# Editing an antibody Fv against a bacterial pyridoxamine 5'-phosphate oxidase domain protein

A cluster of arginine and lysine side chains lies beside a largely nonpolar patch, and a binder that spans both must pair with the charges it covers while fitting closely against the uncharged surface. This is the problem posed by the target, a bacterial pyridoxamine 5'-phosphate oxidase N-terminal domain-containing protein. All structures and binding effects here are a prediction model's plausible estimates, and none is measured.

Target sequence: MAQLTPGDVELLTGPHYATVVTLNPDGTPHATVTWIDAEDGHVLVNTAEGRRKARNLRRDPRAAVLVQADPYRWISITGTAVAAETGPVAEAHIDALSRRYDGRPWTPVDGQVRVRFRIRPDRIVRYG

Starting antibody Fv: VH: EVQLVESGGGLVQPGGSLRLSCAASGFNIIIYHMHWVRQAPGKGLEWVASIIPFFAATSYADSVKGRFTISADTSKNTAYLQMNSLRAEDTAVYYCARDEEDFFEYWGQGTLVTVSS VL: DIQMTQSPSSLSASVGDRVTITCRASQSIDNDLAWYQQKPGKAPKLLIYSAYILDSGVPSRFSGSRSGTDFTLTISSLQPEDFATYYCQQNYSGRATFGQGTKVEIK

Structure prediction before any mutation:
Amino acid sequence: MAQLTPGDVELLTGPHYATVVTLNPDGTPHATVTWIDAEDGHVLVNTAEGRRKARNLRRDPRAAVLVQADPYRWISITGTAVAAETGPVAEAHIDALSRRYDGRPWTPVDGQVRVRFRIRPDRIVRYG
Amino acid sequence: EVQLVESGGGLVQPGGSLRLSCAASGFNIIIYHMHWVRQAPGKGLEWVASIIPFFAATSYADSVKGRFTISADTSKNTAYLQMNSLRAEDTAVYYCARDEEDFFEYWGQGTLVTVSS
Amino acid sequence: DIQMTQSPSSLSASVGDRVTITCRASQSIDNDLAWYQQKPGKAPKLLIYSAYILDSGVPSRFSGSRSGTDFTLTISSLQPEDFATYYCQQNYSGRATFGQGTKVEIK
């Protein structure tokens, strides 16, 4: 069982985009670029219900997360989604992410349901 | 208030070139999969091209490969479709769409491209 | 590429009728199918994604279902505003393909 170091948290809570990998029903990988976060030793991924990563994680909770500051400083986390949080907590979280990455509050999308997945790190590979 | 606004359509002769723009607002295109979809008059929808700007990863329908180039300028939050060697069968309304990881919830209004002598 | 075979190409029905439109995928696409409504002169509008999940603001008279590679859009009680052309679409492969469309005419 792996634990996030303060350096890992700094990468995950900074302005760097993450590549998040989930598993399709046939076992092939689905990779997307997204905003990322960390809290209480977990990696946080905020998305919307109905998107492929959300459908994938609800079926198969295995995930990988790659965050790089540059080609010579990055972390790769193999993890397991242990919670899917919706409602006000997910909405507050996407607003916080919007302020970090885009410098503005999140504009709610009518009818869209935000979901925040909590991913427990199982293995961490670091470079740099 | 996600919006996509296409522009750059018009009348062009066969063999000519045209550049379409898709100006995005309400989100940053860098992490999204952006698409062009076209519809010839009286016909169905045909996917044309896609880009993930963060990776500069592109894909093209066989009917346009080698002639069309999709690109993005993230500083302008805009995707582009460069159309070269245009043919009459390229006549269509061209839509920009944002991929919600397997479906297109947000579409622009479309821009008409007419290829005729 | 994955072929989407949509039927019928057109249909005519009365207000209140139950309407069904089908799409068949040339291979398994799991639930990765969307349905769109398009009115003349307008961009397509998403109705259903993941084969059966209604998009926001879509009336409950619309529903989607799947049996293997066969997908169905159902309008349980047709309304005058449902006059439109309907398209199915897959993006399982990352190269989207659409059905040929079904024009629904209200009498």
């Amino acid at each position: 069982m792996a634990q996030l170091t303060p350096g890992d948290v700094e990468l995950l809570t900074g302005p760097h985009y993450a590549t998040v990998v989930t598993l399709n029903p046939d076992g092939t990988p689905h990779a997307t670029v997204t905003w990322i976060d960390a809290e209480d030793g977990h990696v946080l991924v905020n998305t919307a219900e109905g998107r492929r990563k959300a459908r994938n994680l609800r079926r198969d909770p295995r995930a990988a997360v790659l965050v790089q500051a540059d080609p010579y400083r990055w972390i790769s986390i193999t993890g397991t989604a242990v919670a899917a949080e919706t409602g006000p907590v997910a909405e507050a979280h996407i607003d916080a992410l919007s302020r970090r990455y885009d410098g503005r509050p999140w504009t709610p999308v009518d009818g869209q349901v935000r979901v925040r997945f909590r991913i427990r790190p199982d293995r961490i590979v670091r470079y740099g | 208030e996600v919006q996509l606004v296409e522009s750059g359509g018009g009348l062009v002769q066969p063999g000519g070139s045209l550049r379409l723009s898709c100006a995005a607002s309400g989100f940053n295109i860098i992490i999204y999969h952006m698409h062009w979809v076209r519809q010839a008059p009286g016909k169905g929808l045909e996917w044309v091209a896609s880009i993930i700007p963060f990776f500069a990863a592109t894909s093209y329908a066989d009917s346009v490969k080698g002639r069309f180039t999709i690109s993005a300028d993230t500083s302008k939050n805009t995707a582009y479709l460069q159309m070269n060697s245009l043919r009459a069968e390229d006549t269509a309304v061209y839509y920009c769409a944002r991929d919600e990881e397997d479906f297109f919830e947000y579409w622009g209004q479309g821009t008409l491209v007419t290829v005729s002598s | 590429d994955i072929q989407m075979t949509q039927s019928p190409s057109s249909l005519s029905a009365s207000v209140g009728d139950r309407v069904t439109i089908t799409c068949r995928a040339s291979q398994s696409i799991d639930n990765d199918l969307a349905w769109y409504q398009q009115k003349p002169g307008k961009a397509p509008k998403l109705l259903i994604y993941s084969a059966y999940i209604l998009d926001s603001g879509v009336p409950s008279r619309f529903s989607g279902s799947r049996s293997g590679t066969d997908f169905t859009l159902t309008i349980s009680s047709l309304q005058p505003e449902d006059f439109a052309t309907y398209y199915c679409q897959q993006n399982y492969s990352g190269r989207a393909t659409f059905g040929q469309g079904t024009k629904v005419e209200i009498k």

Binder residues carry the prefix H: for the heavy chain or L: for the light chain, and target residues have no prefix. Numbering is sequential along each chain.

In the starting design, H:Glu100, H:Glu101, H:Asp102 and L:Asp32 form salt bridges with the basic cluster of Arg51, Arg52, Lys53 and Arg55. H:Ile30, H:Ile31, H:Phe54 and H:Phe55 cover the patch formed by Tyr17, Val33 and Trp35. The light chain also reaches target loops at Pro25, Asp26, Gly50 and Gly111. Each trial is made from, and compared with, the best design so far.

## Trial 1: H:Phe103 to Leu and L:Ser56 to Gly

With H:Phe103 to Leu in CDR-H3 and L:Ser56 to Gly in CDR-L2, predicted affinity falls. The phenylalanine only grazes Gly50 and Arg55, whereas the leucine rests against Arg51. The glycine trades the serine's contact with Gly111 for a hydrogen bond between its backbone and that of Asp110.

Elsewhere, H:Asp102 loses its packing against Arg52 and its salt bridge to Arg55, and L:Asp30 leaves Pro25. These losses may outweigh the gains, though the effects of the two edits cannot be separated. Neither is kept.

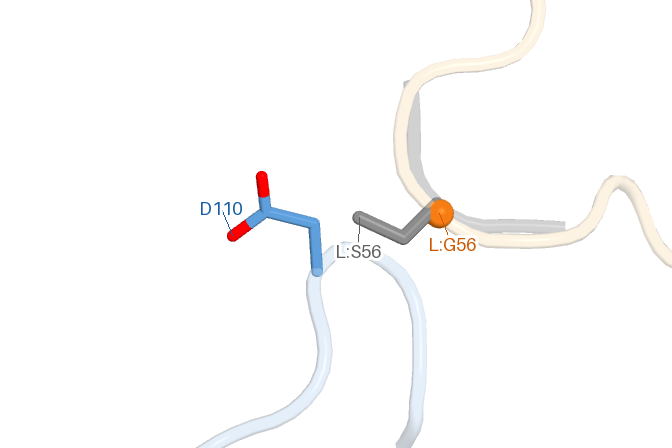
L:Ser56 to Gly is shown beside Asp110, with the old binder laid onto the new pose, the old side chain in gray, the new residue in orange and the target in blue. Throughout, dashed lines are the polar contacts of just the one model drawn; only those that persist from model to model count as bonds in the text.

## Trial 2: L:Tyr52 to Asn

L:Tyr52 to Asn, in CDR-L2, leaves predicted affinity about the same. Neither residue makes a lasting contact with the target, which probably explains why exchanging a large ring for a small amide matters so little. The tyrosine stays.

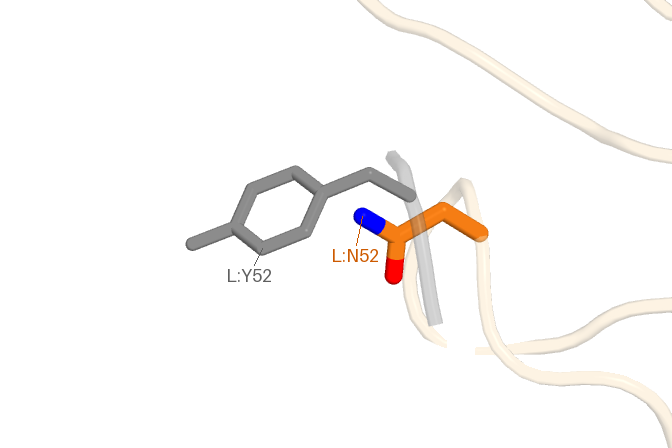
L:Tyr52 to Asn is shown with no target residue near enough to be drawn.

## Trial 3: H:Tyr106 to Phe

Changing H:Tyr106 to Phe removes a hydroxyl from CDR-H3, and predicted affinity falls. Both rings merely brush Val109, so the target contacts do not explain the result. The edit is dropped.

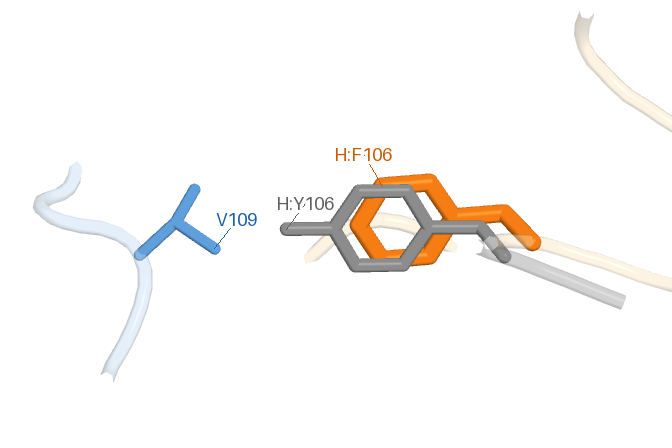
H:Tyr106 to Phe is shown near Val109.

## Trial 4: L:Asn31 to Tyr

After L:Asn31 to Tyr in CDR-L1, predicted affinity is essentially unchanged. The asparagine has no stable partner on the target, while the tyrosine lies against Arg55. L:Asp30 gains a salt bridge to Arg55, L:Asn91 a backbone hydrogen bond to Arg52, and H:Phe103 a contact with Arg51. However, H:Asp102 loses its bridge to Arg55 and L:Tyr49 its packing against Gly50. The changes may cancel, and the starting design remains the best design so far.

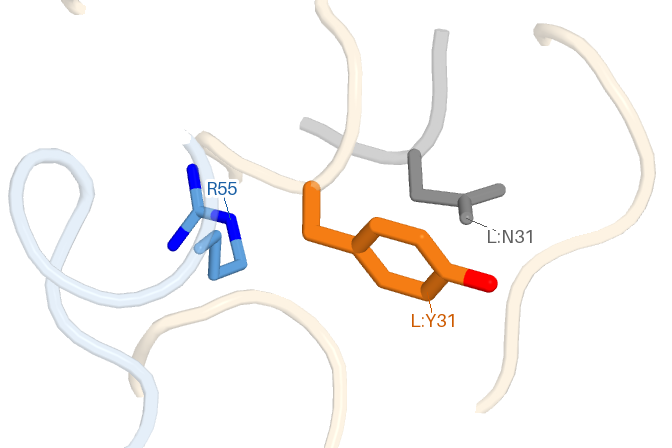
L:Asn31 to Tyr is shown with Arg55.

## Trial 5: H:Phe55 to Tyr

H:Phe55 to Tyr adds a hydroxyl in CDR-H2, and predicted affinity rises. The ring still sits on Val33, but now also touches Thr19 and forms a hydrogen bond with it. Tyrosine plausibly suits this spot because it can serve a nonpolar and a polar neighbour at once.

Across the interface, L:Asp30 replaces H:Asp102 in a salt bridge with Arg55, L:Asn91 and L:Tyr92 gain backbone hydrogen bonds to Arg52, and L:Tyr49 leaves Gly50. Most of these shifts also occur in trial 4 without benefit, which points to the Thr19 contact as the likelier cause. The edit is carried forward.

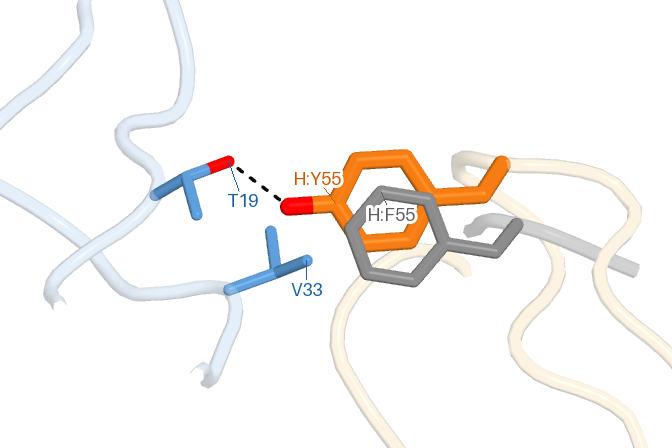
H:Phe55 to Tyr is shown with Thr19 and Val33.

## Trial 6: L:Asp30 to Gly and L:Ser56 to Asp

When L:Asp30 to Gly in CDR-L1 accompanies L:Ser56 to Asp, predicted affinity falls sharply. Glycine gives up both the contact with Pro25 and the salt bridge to Arg55. In the best design so far, L:Ser56 lies against Asp110 and hydrogen-bonds to its backbone, but the new aspartate only skims Asp110 and Gly111, perhaps because the like charges repel.

The binder also shifts on the target, H:Ile31 loses Trp35, and L:Tyr92 loses its backbone hydrogen bond to Arg52. Either edit could be responsible, and both are discarded.

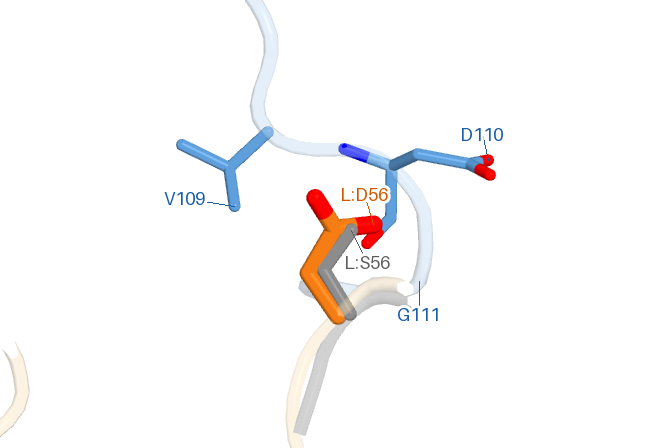
L:Ser56 to Asp is shown with Val109, Asp110 and Gly111.

## Trial 7: H:Ile30 to Tyr

H:Ile30 to Tyr, in CDR-H1, makes no appreciable difference to predicted affinity. The ring leans on Tyr17 as the isoleucine does, while the neighbouring H:Ile31 loses contact with Trp35. The extra bulk finds no new partner, and the isoleucine is retained.

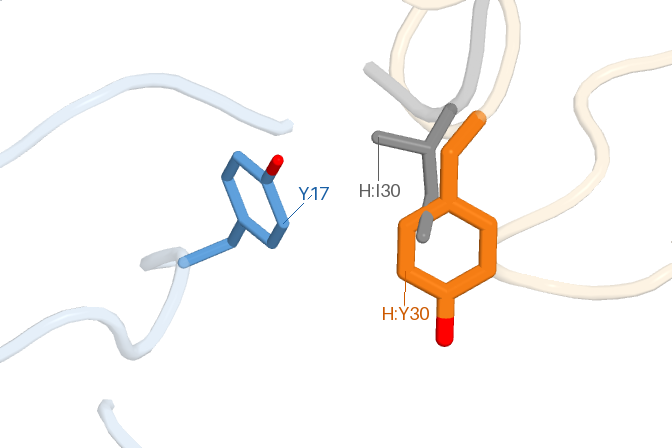
H:Ile30 to Tyr is shown beside Tyr17.

## Trial 8: H:Ile31 to Leu and L:Tyr92 to Trp

Combining H:Ile31 to Leu in CDR-H1 with L:Tyr92 to Trp in CDR-L3 makes predicted affinity fall. The leucine keeps the contacts with Tyr17, Val33 and Trp35 and adds Thr34, and H:Asn28 gains a hydrogen bond to Tyr17. The tryptophan stays against Arg52 and extends over Asn24 and Pro25, but lacks the tyrosine's hydrogen bond to Asp26 and its backbone hydrogen bond to Arg52.

The cost could lie in those lost bonds or in leucine's different branching, and this trial cannot distinguish them. The pair is not kept.

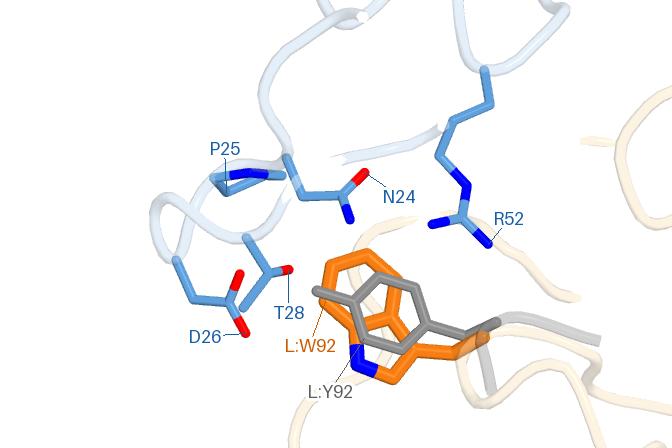
L:Tyr92 to Trp is shown with Asn24, Pro25, Asp26, Thr28 and Arg52.

## Trial 9: H:Glu101 to Gly and L:Asp32 to Gly

H:Glu101 to Gly and L:Asp32 to Gly strip carboxylates from CDR-H3 and CDR-L1, and predicted affinity falls. The glutamate fits against Thr32, Arg51 and Lys53, hydrogen-bonds to the backbone of Arg52 and Lys53, and pairs with the charge of Lys53. The aspartate forms salt bridges with Arg52 and Arg55.

The glycines hardly reach the cluster. Although H:Asp102 regains its bridge to Arg55, H:Arg98 now lies close to the similarly charged Arg51. Poorer charge pairing is the likely cause, and both acids stay.

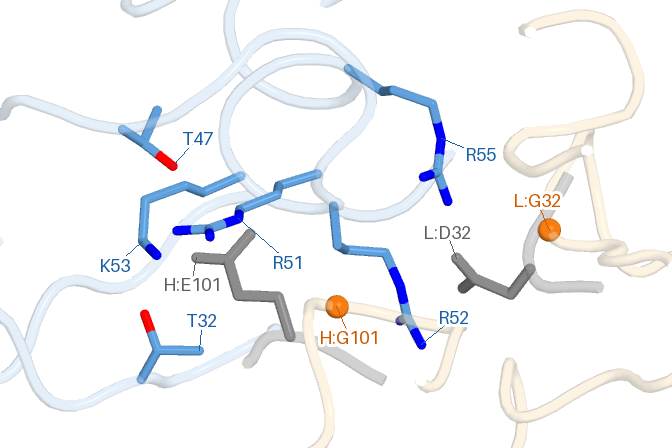
H:Glu101 to Gly and L:Asp32 to Gly are shown with Thr32, Thr47, Arg51, Arg52, Lys53 and Arg55.

## Trial 10: H:Phe54 to Tyr and L:Tyr49 to Phe

With H:Phe54 to Tyr in CDR-H2 and L:Tyr49 to Phe in the framework, predicted affinity holds roughly level. H:Tyr54 covers Tyr17 and Val33 as the phenylalanine does, and its hydroxyl makes no hydrogen bond to the target. The framework ring remains peripheral, grazing Glu49 before the edit and both Glu49 and Gly50 after it. Neither edit is adopted.

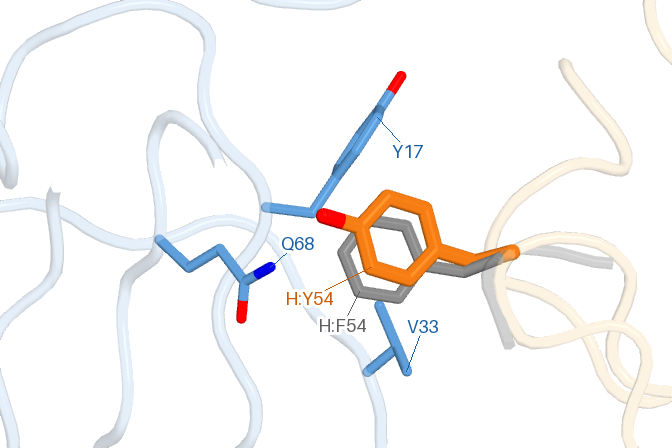
H:Phe54 to Tyr is shown with Tyr17, Val33 and Gln68.

## Trial 11: H:Glu100 to Tyr and H:Asp102 to Trp

H:Glu100 to Tyr and H:Asp102 to Trp put aromatic rings into CDR-H3, and predicted affinity falls. The tyrosine still lies against Arg51 and adds hydrogen bonds to Thr34, Lys53 and the backbone of Val33, but the salt bridge to Arg51 is gone. The tryptophan exchanges a salt bridge to Arg52 for contact with His30, and L:Ser50 loses its hydrogen bond to Arg55. The new neutral contacts apparently do not make up for the lost charge pairs, and both edits are dropped.

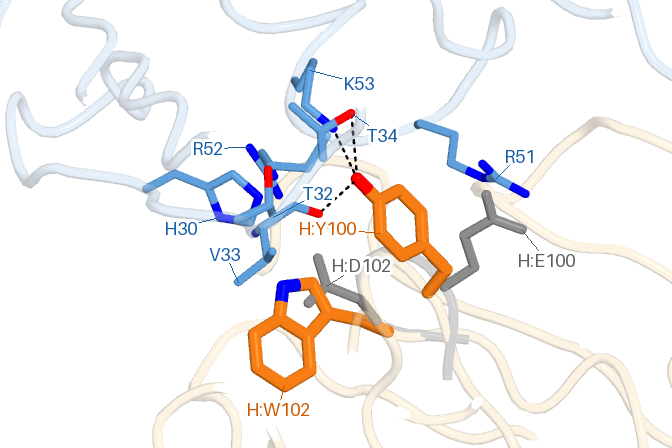
H:Glu100 to Tyr and H:Asp102 to Trp are shown with His30, Thr32, Val33, Thr34, Arg51, Arg52 and Lys53.

## Trial 12: H:Tyr55 to Met

On changing H:Tyr55 to Met, predicted affinity falls steeply. Methionine still reaches Val33, but neither touches Thr19 nor hydrogen-bonds to it. A flexible nonpolar chain seems a poor substitute for a rigid ring that holds a hydroxyl in place, and the tyrosine stays.

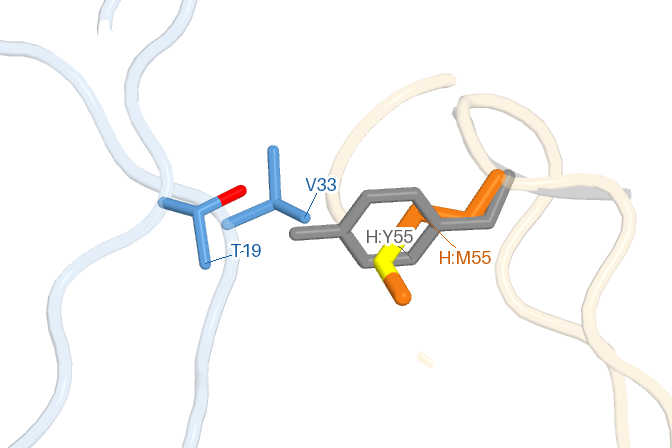
H:Tyr55 to Met is shown with Thr19 and Val33.

## Trial 13: H:Tyr55 to Ser

With H:Tyr55 to Ser, predicted affinity falls. Serine has a hydroxyl but appears too short to use it here, making no sustained contact with Thr19 or Val33. Together, the variants suggest that this position needs both the ring's reach and its polar tip, although the contacts do not explain why methionine costs more than serine. The tyrosine is again retained.

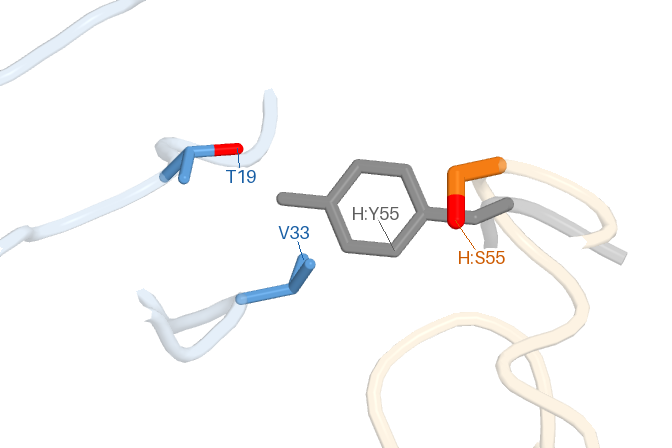
H:Tyr55 to Ser is shown with Thr19 and Val33.

## Trial 14: L:Asp30 to Asn and L:Ile53 to Phe

Pairing L:Asp30 to Asn with the CDR-L2 edit L:Ile53 to Phe brings a large fall in predicted affinity. The neutral asparagine loses the salt bridge to Arg55 and only brushes Pro25 and Asp26. The phenylalanine keeps the isoleucine's contact with Gly50 and adds Arg55. Elsewhere, L:Tyr49 settles against Gly50, and L:Tyr92 loses its backbone hydrogen bond to Arg52.

Trial 6 also removes the charge of L:Asp30 and fares similarly, which suggests that this charge matters, though neither trial isolates it. Both edits are discarded.

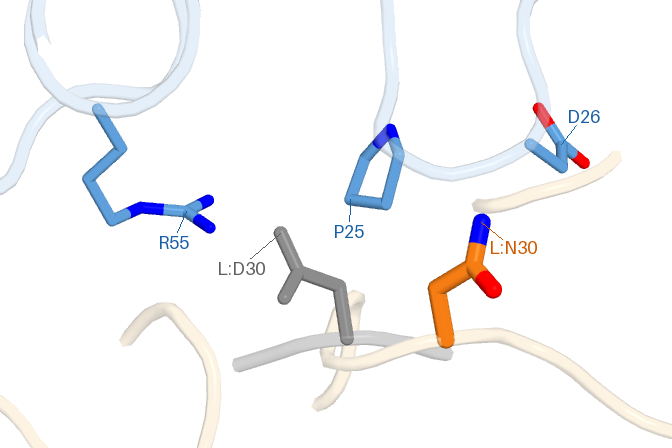
L:Asp30 to Asn is shown with Pro25, Asp26 and Arg55.

## Trial 15: L:Ile53 to Tyr and L:Tyr92 to Trp

When L:Ile53 to Tyr joins L:Tyr92 to Trp, predicted affinity rises. L:Tyr53 extends the contact with Gly50 to Glu49. L:Trp92 again spreads over Asn24, Pro25 and Arg52 at the expense of the hydrogen bonds to Asp26 and Arg52, and L:Asn91 also loses its backbone hydrogen bond to Arg52.

Broader aromatic coverage of the target loops may outweigh these losses. The tryptophan makes the same contacts in trial 8, so the accompanying edits probably account for the opposite outcomes, and its own contribution remains unknown. Both edits are carried forward.

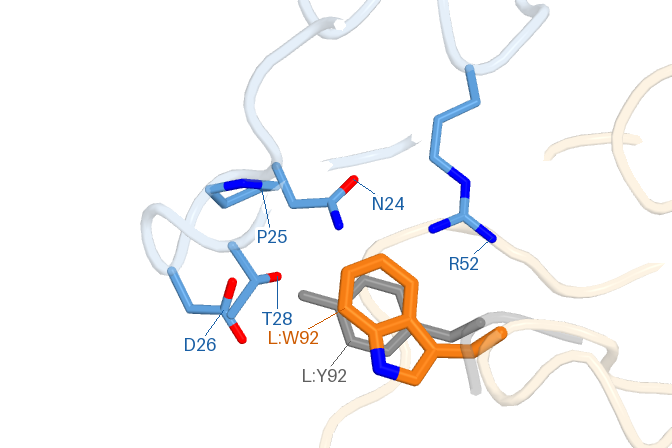
L:Tyr92 to Trp is shown with Asn24, Pro25, Asp26, Thr28 and Arg52.

## The design with H:Phe55 to Tyr, L:Ile53 to Tyr and L:Tyr92 to Trp

The design from trial 15 is the best overall. Its predicted affinity is far above that of the starting design, and its interface is modelled with confidence.

Final sequence: VH: EVQLVESGGGLVQPGGSLRLSCAASGFNIIIYHMHWVRQAPGKGLEWVASIIPFYAATSYADSVKGRFTISADTSKNTAYLQMNSLRAEDTAVYYCARDEEDFFEYWGQGTLVTVSS VL: DIQMTQSPSSLSASVGDRVTITCRASQSIDNDLAWYQQKPGKAPKLLIYSAYYLDSGVPSRFSGSRSGTDFTLTISSLQPEDFATYYCQQNWSGRATFGQGTKVEIK

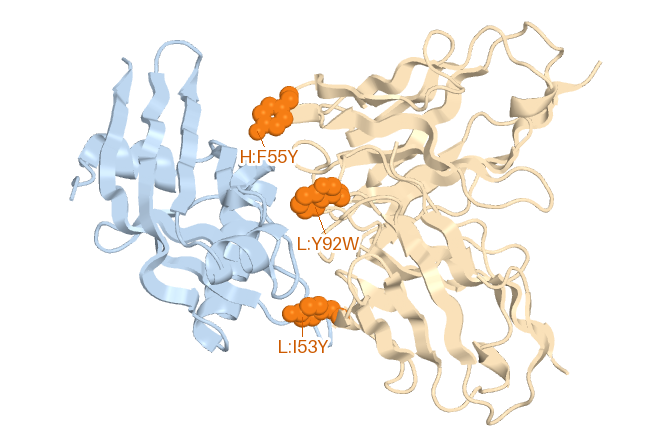
The whole final complex is shown with the target in pale blue, the binder in pale orange and the side chains that differ from the start as orange spheres.

## What this target wants from a binder

The predictions favor acidic side chains facing the basic cluster: H:Glu100 at Arg51, H:Glu101 at Lys53, H:Asp102 at Arg52, L:Asp32 at Arg52 and Arg55, and L:Asp30 at Arg55. Beside them, the nonpolar H:Ile30, H:Ile31 and H:Phe54 cover the patch around Tyr17 and Val33. The clearest single preference is for H:Tyr55, whose ring rests on Val33 while its hydroxyl reaches Thr19. Over the target loops, the aromatic pair L:Tyr53 and L:Trp92 is favored as a combination, and the small, polar L:Ser50 and L:Ser56 supply hydrogen bonds.

The predictions argue against removing the interface acids, since every trial that does so lowers predicted affinity, although each involves paired edits. They also disfavor replacing H:Tyr55 or removing the hydroxyl of H:Tyr106. Larger side chains alone offer no dependable gain in the models, so added contact is best sought where it leaves the charge pairing intact.